The site on this target, a Rieske domain-containing protein from Burkholderiaceae, poses a problem of mixed chemistry. Its strands and loops place hydrophobic side chains beside asparagines, histidines, an arginine and exposed backbone. A binder has to cover the nonpolar surface while compensating the polar groups that lose contact with water.

Target sequence: MSDIKCTDNVKSWARVDGLSSSATAFPAVAKIGDLRVVILDTGNGLRGVELACPHMKAPMSNGIMMGQGTMVRCPKHNFIFRLSDGKGVNCVGLNLKVYEVRRDGDGVEVLV

The starting design, a helical minibinder of 73 residues: QSRVGGMTFEEIFEKLKKLEDKDKFRKPMKKLVRFAINSIDDKDLFKYAYIMHYFHEKDPEKYKIAFKLLMEQ

In silico complex, binder last:
Amino acid sequence: MSDIKCTDNVKSWARVDGLSSSATAFPAVAKIGDLRVVILDTGNGLRGVELACPHMKAPMSNGIMMGQGTMVRCPKHNFIFRLSDGKGVNCVGLNLKVYEVRRDGDGVEVLV
Amino acid sequence: QSRVGGMTFEEIFEKLKKLEDKDKFRKPMKKLVRFAINSIDDKDLFKYAYIMHYFHEKDPEKYKIAFKLLMEQ
């Protein structure tokens, strides 16, 4: 029986090339290896979501902020997701991957 | 006030709660789903979300039907 470690669950901050916390207009798409993360300015900090809506992969770069920065809506079919945990608000059981994002000097980092 | 098939969200919700026959439930639920996913009115979107949460909590068989209809759009 193989010993499966949970080290792949360890997250680290990844610097996003080409983004500036002061100059970038959000939403912006961050490339981190093969990941594509949409960074949103919620009004209370930055938050990340996966680029592809889990329903039909519509780009969340076109997502619409709702609930005073607590939710994002995919405009294709109006699926709404909480930014805190990615859970579907009008689509319980469907989840959007979410990421912590921080400003670090003039840089932007995503916890992956 | 938005209307789906001539009824408000509240009227449709009460109708959907009372329908016991799955085949009779599916048709008005599909109309509600189609209306909600095409609406740009935040109030309609949150009312729809409430209905989905209600069935998820209180009537899992109806929720399963509603969720399948939603995912088919």
């Amino acid at each position: 029986m193989s010993d499966i470690k949970c080290t792949d669950n360890v997250k680290s901050w990844a610097r996003v090339d080409g983004l500036s916390s002061s100059a970038t207009a959000f939403p912006a798409v961050a490339k981190i290896g093969d990941l594509r993360v949409v960074i949103l300015d919620t009004g209370n900090g930055l938050r990340g979501v996966e680029l592809a809506c889990p329903h039909m992969k519509a780009p969340m770069s076109n997502g619409i902020m709702m609930g005073q920065g607590t939710m994002v809506r995919c405009p294709k079919h109006n699926f709404i997701f909480r930014l805190s945990d990615g859970k579907g608000v009008n689509c319980v059981g469907l989840n959007l991957k979410v990421y912590e994002v921080r400003r670090d000097g003039d840089g932007v980092e995503v916890l992956v | 006030q938005s209307r789906v098939g001539g009824m408000t969200f509240e009227e449709i919700f009460e109708k959907l709660k009372k329908l016991e026959d799955k085949d009779k439930f599916r048709k008005p639920m599909k109309k509600l789903v189609r209306f909600a996913i095409n609406s740009i009115d935040d109030k309609d979107l949150f009312k729809y979300a409430y209905i989905m949460h209600y069935f998820h909590e209180k009537d899992p068989e109806k929720y399963k039907i509603a969720f399948k209809l939603l995912m088919e759009q």

The structures and binding effects described here may be plausible, but all are predicted and none is measured. Each design is built on, and compared with, the best so far, called the reference.

## Design 1: Ala36Gln

Ala36, in binder helix 2, only grazes target Asn78. Its substitution by glutamine is favored by the calculation. Gln36 makes a backbone hydrogen bond to Asn78 and also hydrogen-bonds to target Asn90, so the longer amide probably helps by reaching a polar partner that alanine cannot. This design becomes the reference.

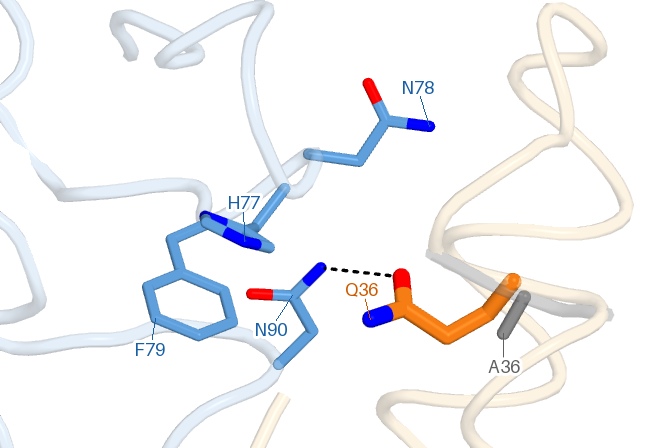
Ala36Gln beside target His77, Asn78, Phe79 and Asn90, with the old side chain gray, the new one orange and target residues blue. Only one of the repeated predictions is pictured each time, with dashes for its possible hydrogen bonds; only those that persist from model to model count as bonds in the text.

## Design 2: Tyr63Arg

Tyr63, in binder helix 4, rests against target Val92 and hydrogen-bonds to its backbone. With arginine, the modelled interface deteriorates sharply, and no reliable binding arrangement emerges. Arginine can donate hydrogen bonds, but its flexible, charged chain likely makes a poor cover for valine.

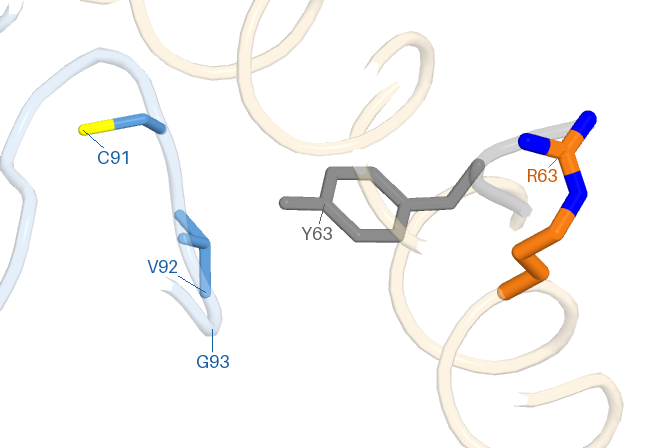
Tyr63Arg laid onto the reference pose, near target Cys91, Val92 and Gly93.

## Design 3: Tyr63Gln

Glutamine now replaces the same tyrosine at target Val92. The design underperforms badly in silico and cannot be placed with confidence. A neutral polar group apparently does not make up for the ring's bulk and reach.

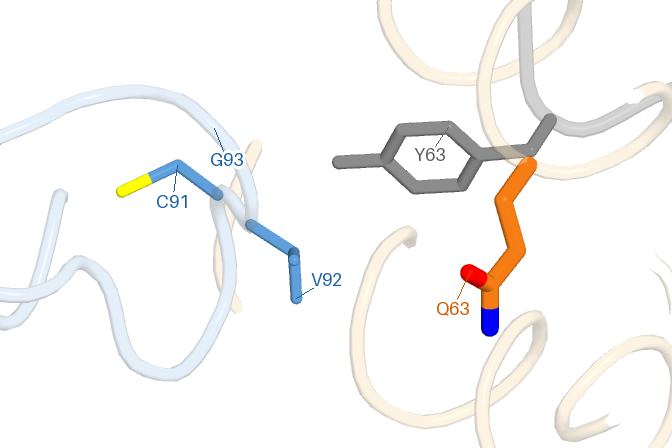
Tyr63Gln superimposed on the reference pose, with target Cys91, Val92 and Gly93.

## Design 4: Phe46Arg

Phe46, in binder helix 3, lies against Met66 and Met71 in the target's strands. Arginine is disfavored by the calculation. Its contacts are uncertain, but methionines pack well with aromatic rings, and a charge probably suits this patch less.

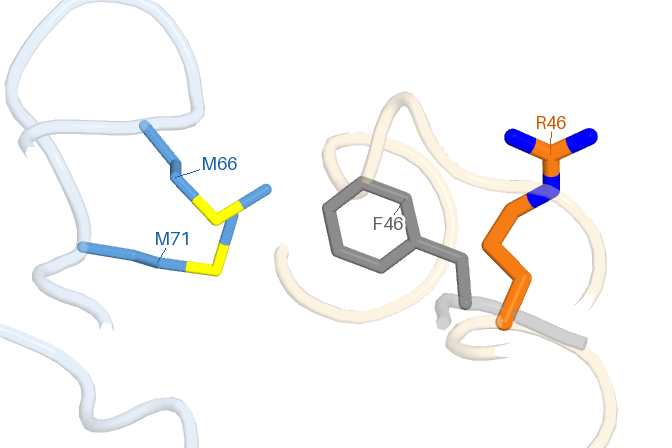
Phe46Arg next to target Met66 and Met71.

## Design 5: Gln36Leu and Phe46Arg

Arginine again replaces the ring at the target methionines, while leucine replaces Gln36, the partner of target Asn78 and Asn90. The pair is strongly disfavored by the calculation and yields no dependable pose. The setback exceeds that of Phe46Arg alone, suggesting an added cost from losing the amide.

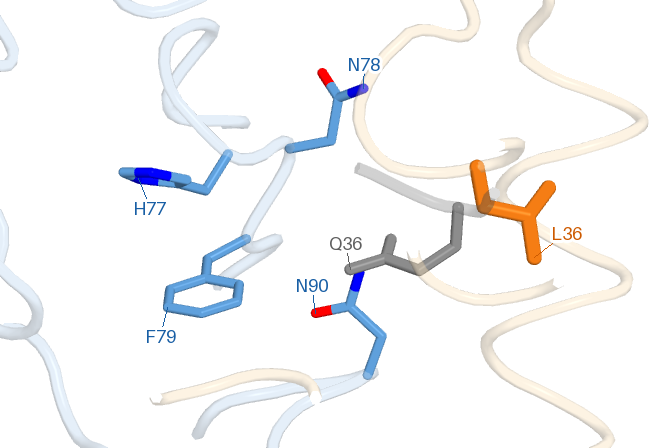
Gln36Leu among target His77, Asn78, Phe79 and Asn90.

## Design 6: Phe67Glu

In the reference, Phe67 of binder helix 4 makes only glancing contact with target Cys91 and Val92. Glutamate underperforms in silico, leaving the binder's placement uncertain. Such light contacts hardly explain this, though the ring might also support the binder's own fold.

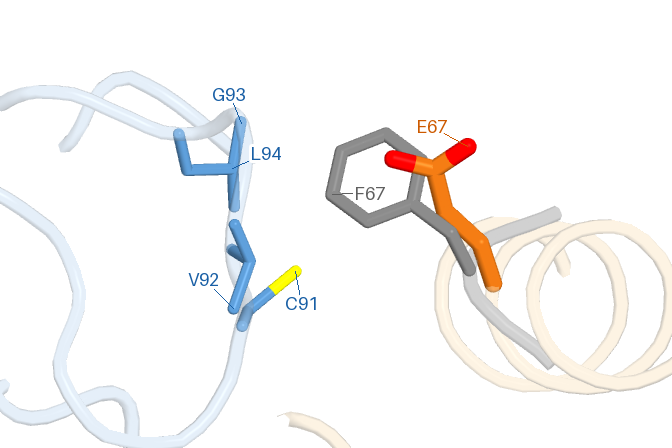
Phe67Glu alongside target Cys91, Val92, Gly93 and Leu94.

## Design 7: Ile37Leu and Leu45Thr

Ile37, in binder helix 2, touches target His77 and makes a backbone hydrogen bond to Asn78. Leu45, in helix 3, nestles against target Arg73, Asn78 and Ile80. With both substituted, the modelled interface deteriorates.

Leu37 keeps the hydrogen bond but trades His77 for target Phe79. Thr45 touches target Ile80 and Asn90, and binder Ala49 loses contact with Asn90. Threonine may fill the space less well, but this design cannot apportion the effect.

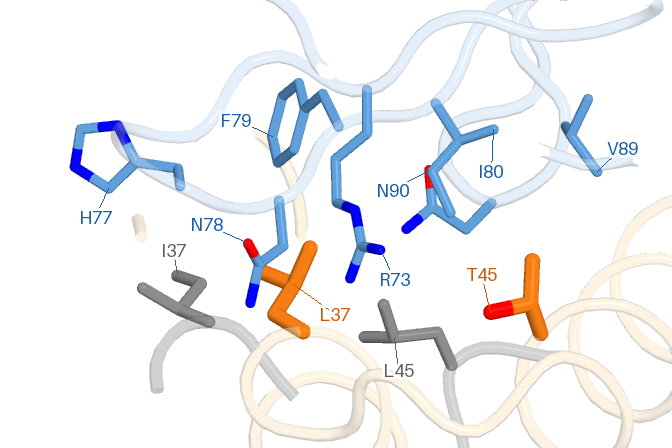
Leu45Thr and Ile37Leu with target Arg73, His77, Asn78, Phe79, Ile80 and Asn90.

## Design 8: Asn38Tyr and Tyr48Lys

Asn38, in binder helix 2, brushes target Asn78, and Tyr48, in helix 3, leans on target Asn90. The design underperforms by a wide margin in silico, with no trustworthy pose. Added bulk at position 38 or the missing ring at 48 could be responsible.

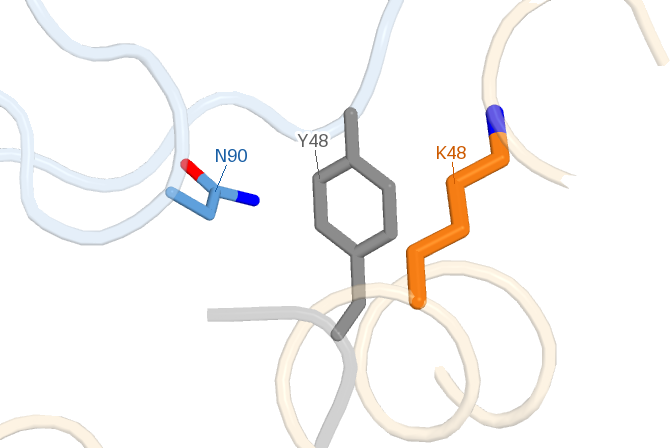
Tyr48Lys beside target Asn90.

## Design 9: Leu45Glu

Glutamate replaces the binder leucine that meets target Arg73, Asn78 and Ile80. The modelled interface deteriorates greatly, and the complex is poorly defined. Although Arg73 offers an opposite charge, desolvating a carboxylate beside Ile80 probably costs more than pairing could repay.

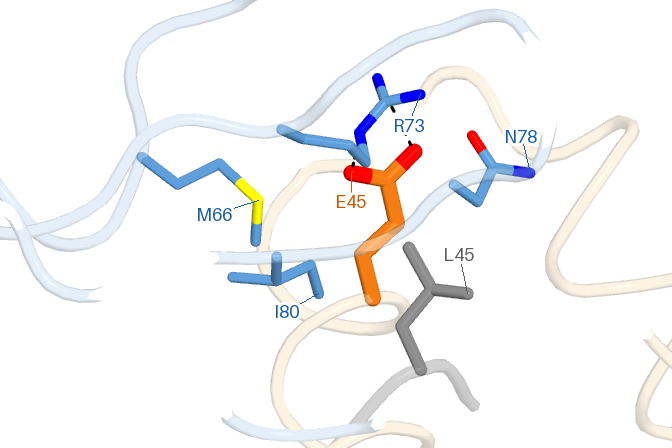
Leu45Glu near target Met66, Arg73, Asn78 and Ile80.

## Design 10: Tyr63Phe

This substitution removes only the hydroxyl through which binder Tyr63 bonds to the backbone of target Val92. It is disfavored by the calculation. Phe63 still lies against the valine, so the missing hydrogen bond is the likely cost.

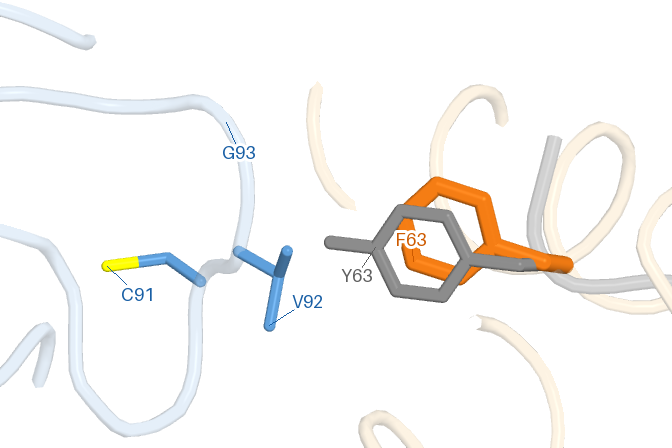
Tyr63Phe with target Cys91, Val92 and Gly93.

## Design 11: Ser39Asn and Tyr48Lys

Ser39, in a binder loop, makes a backbone hydrogen bond to target Asn78, while binder Tyr48 covers target Asn90. Substituting both is heavily disfavored by the calculation, and no convincing pose results. Lys48, shared with design 8, is a suspect but is never tested alone.

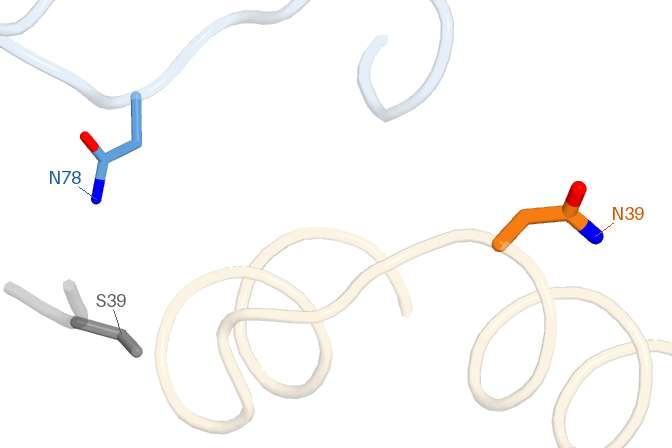
Ser39Asn laid onto the reference pose, beside target Asn78.

## Design 12: Tyr63Met

Methionine takes the place of the binder tyrosine that touches and bonds to target Val92. It underperforms severely in silico, and its position is unresolved. Hydrophobicity alone seems insufficient: among the replacements here, only aromatic phenylalanine avoids a large penalty.

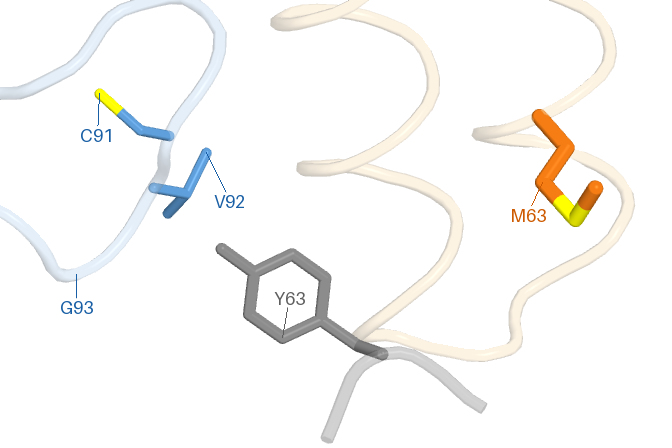
Tyr63Met overlaid on the reference pose, with target Cys91, Val92 and Gly93.

## Design 13: Ala49Ser

Ala49, in binder helix 3, sits against target Val89 and Asn90. With serine, the modelled interface deteriorates. Both contacts persist and no hydrogen bond to the target appears, so the hydroxyl may be partly buried without a partner.

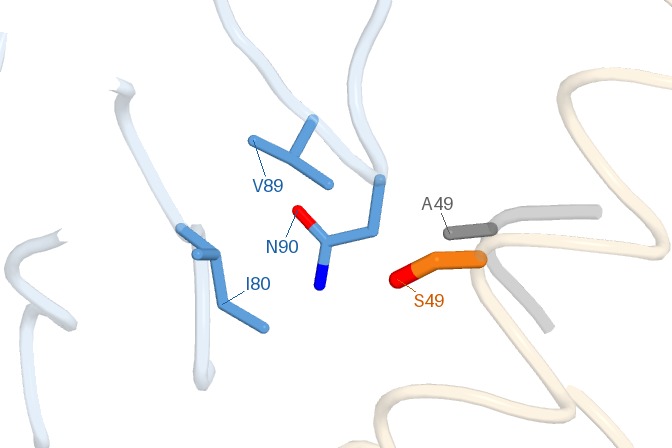
Ala49Ser near target Ile80, Val89 and Asn90.

## Design 14: Gln73Gly

Gln73, at the binder's C terminus, makes a backbone hydrogen bond to target His77. Glycine performs about equally in silico. It keeps the bond, suggesting that the side chain matters little. The reference still carries only Ala36Gln.

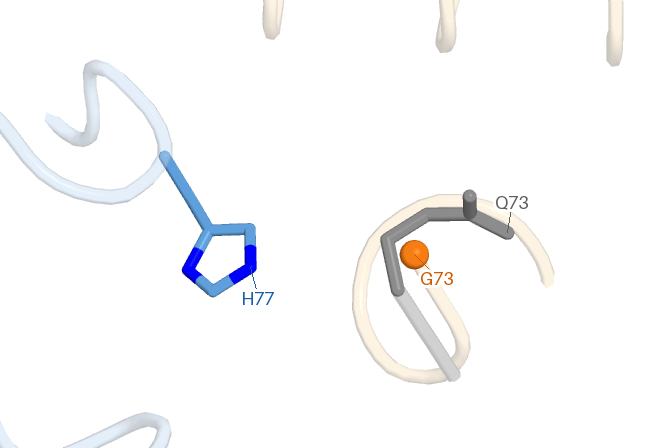
Gln73Gly next to target His77.

## Design 15: Leu70Glu

Leu70, in binder helix 4, contacts target Phe79 and Cys91. With glutamate, the modelled interface improves greatly. Glu70 touches the same residues, so the contacts do not explain the gain. Its methylenes may preserve packing while the carboxylate finds polar surroundings. Leu70Glu joins Ala36Gln in the reference.

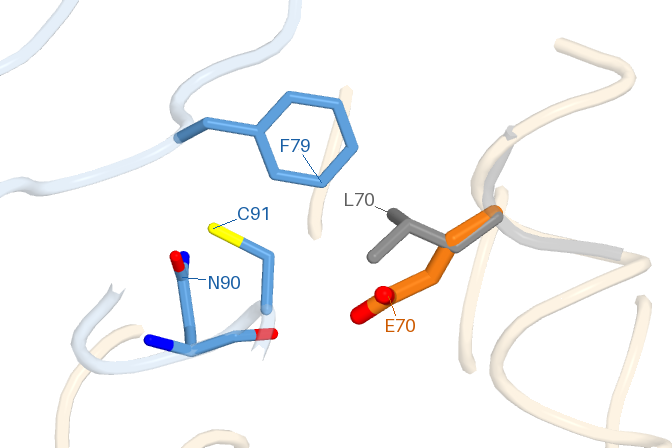
Leu70Glu with target Phe79, Asn90 and Cys91.

## Design 16: Ile37Leu

Binder Ile37, which touches target His77 and bonds through its backbone to Asn78, now changes alone. Leucine underperforms the new reference in silico. Both interactions remain, leaving the cause unclear, though the shifted branch may fit less comfortably.

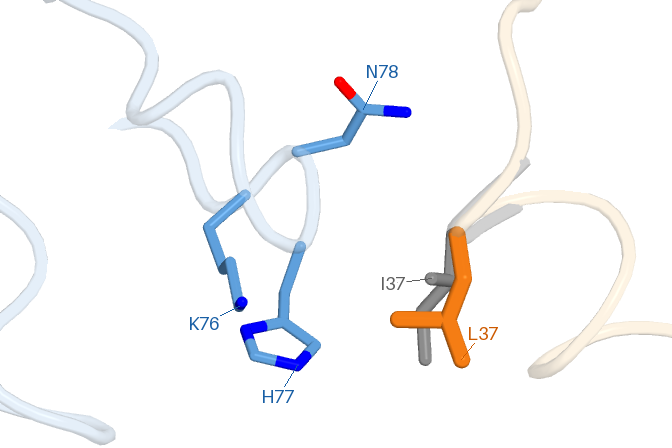
Ile37Leu beside target Lys76, His77 and Asn78.

## Design 17: His56Gln

His56, in binder helix 3, rests on target Val92. Glutamine is strongly disfavored by the calculation. Gln56 still touches the valine, but backbone hydrogen bonds from binder Met71 to target His55 and from binder Gln73 to target His77 disappear. The ring may help seat the binder, although these distant losses need not cause the penalty.

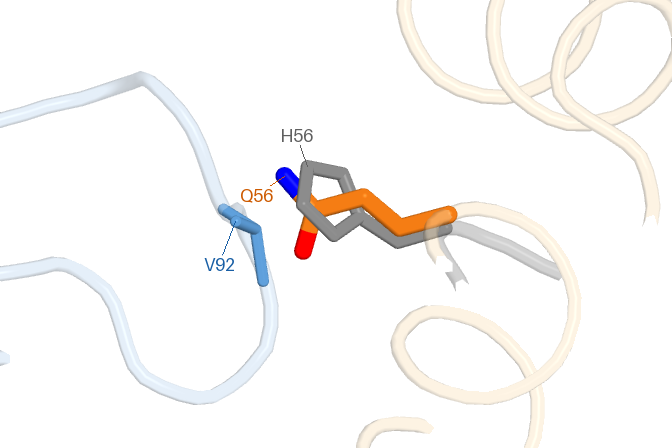
His56Gln next to target Val92.

## Design 18: Ile37Met and Ser39Thr

Binder Ile37 and Ser39 both make backbone hydrogen bonds to target Asn78, and Ile37 also touches target His77. The double substitution outperforms the reference in silico and is kept.

Both bonds persist, and Met37 reaches target Phe79 as well as His77. Its unbranched chain may span the two rings better, but Thr39 could equally contribute. The distant hydrogen bonds lost in design 17 vanish here too, so they appear dispensable.

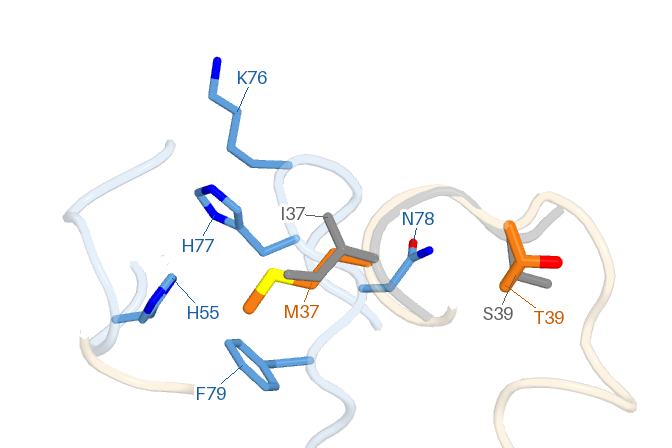
Ile37Met and Ser39Thr with target His55, Lys76, His77, Asn78 and Phe79.

## The resulting binder

Design 18 is the best overall. It carries Ala36Gln, Ile37Met, Ser39Thr and Leu70Glu, far outperforms the starting design in silico, and has a confidently predicted interface.

Final sequence: QSRVGGMTFEEIFEKLKKLEDKDKFRKPMKKLVRFQMNTIDDKDLFKYAYIMHYFHEKDPEKYKIAFKLEMEQ

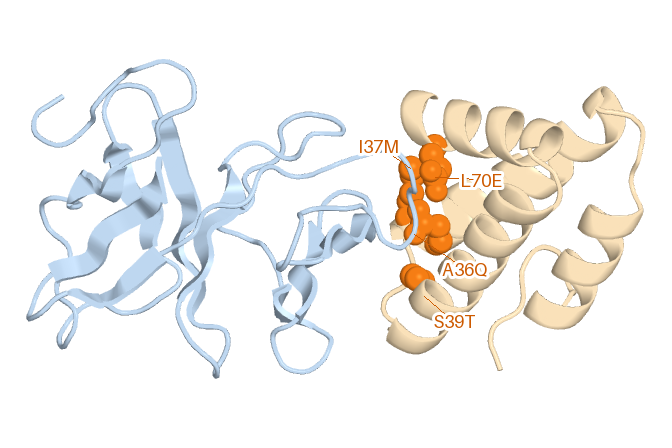
The whole final complex, with the target pale blue, the binder pale orange and side chains that differ from the start as orange spheres.

## What the predictions favor

Around target Val92, the predictions favor rings: histidine over glutamine at binder position 56, and at 63 a tyrosine whose hydroxyl reaches the target backbone. Along binder helix 3 they favor nonpolar packing, with Leu45 against target Ile80, Phe46 against the target methionines and the small Ala49 against target Val89. In the final model, binder Asp42 also forms a salt bridge with target Arg73, though its contribution is untested.

Target Asn78 is engaged by the binder backbone at positions 36, 37 and 39. The preferred side chains there are glutamine at 36, bonding to target Asn90, and methionine at 37 together with threonine at 39. At binder position 70, glutamate is strongly preferred to leucine, for reasons that remain uncertain.

The calculations argue against extending that lesson to the other charges tried: glutamate at binder position 45 or 67, arginine at 46 or 63 and, less certainly, lysine at 48. They also discourage leucine at 37, serine at 49 and every tested replacement of Tyr63.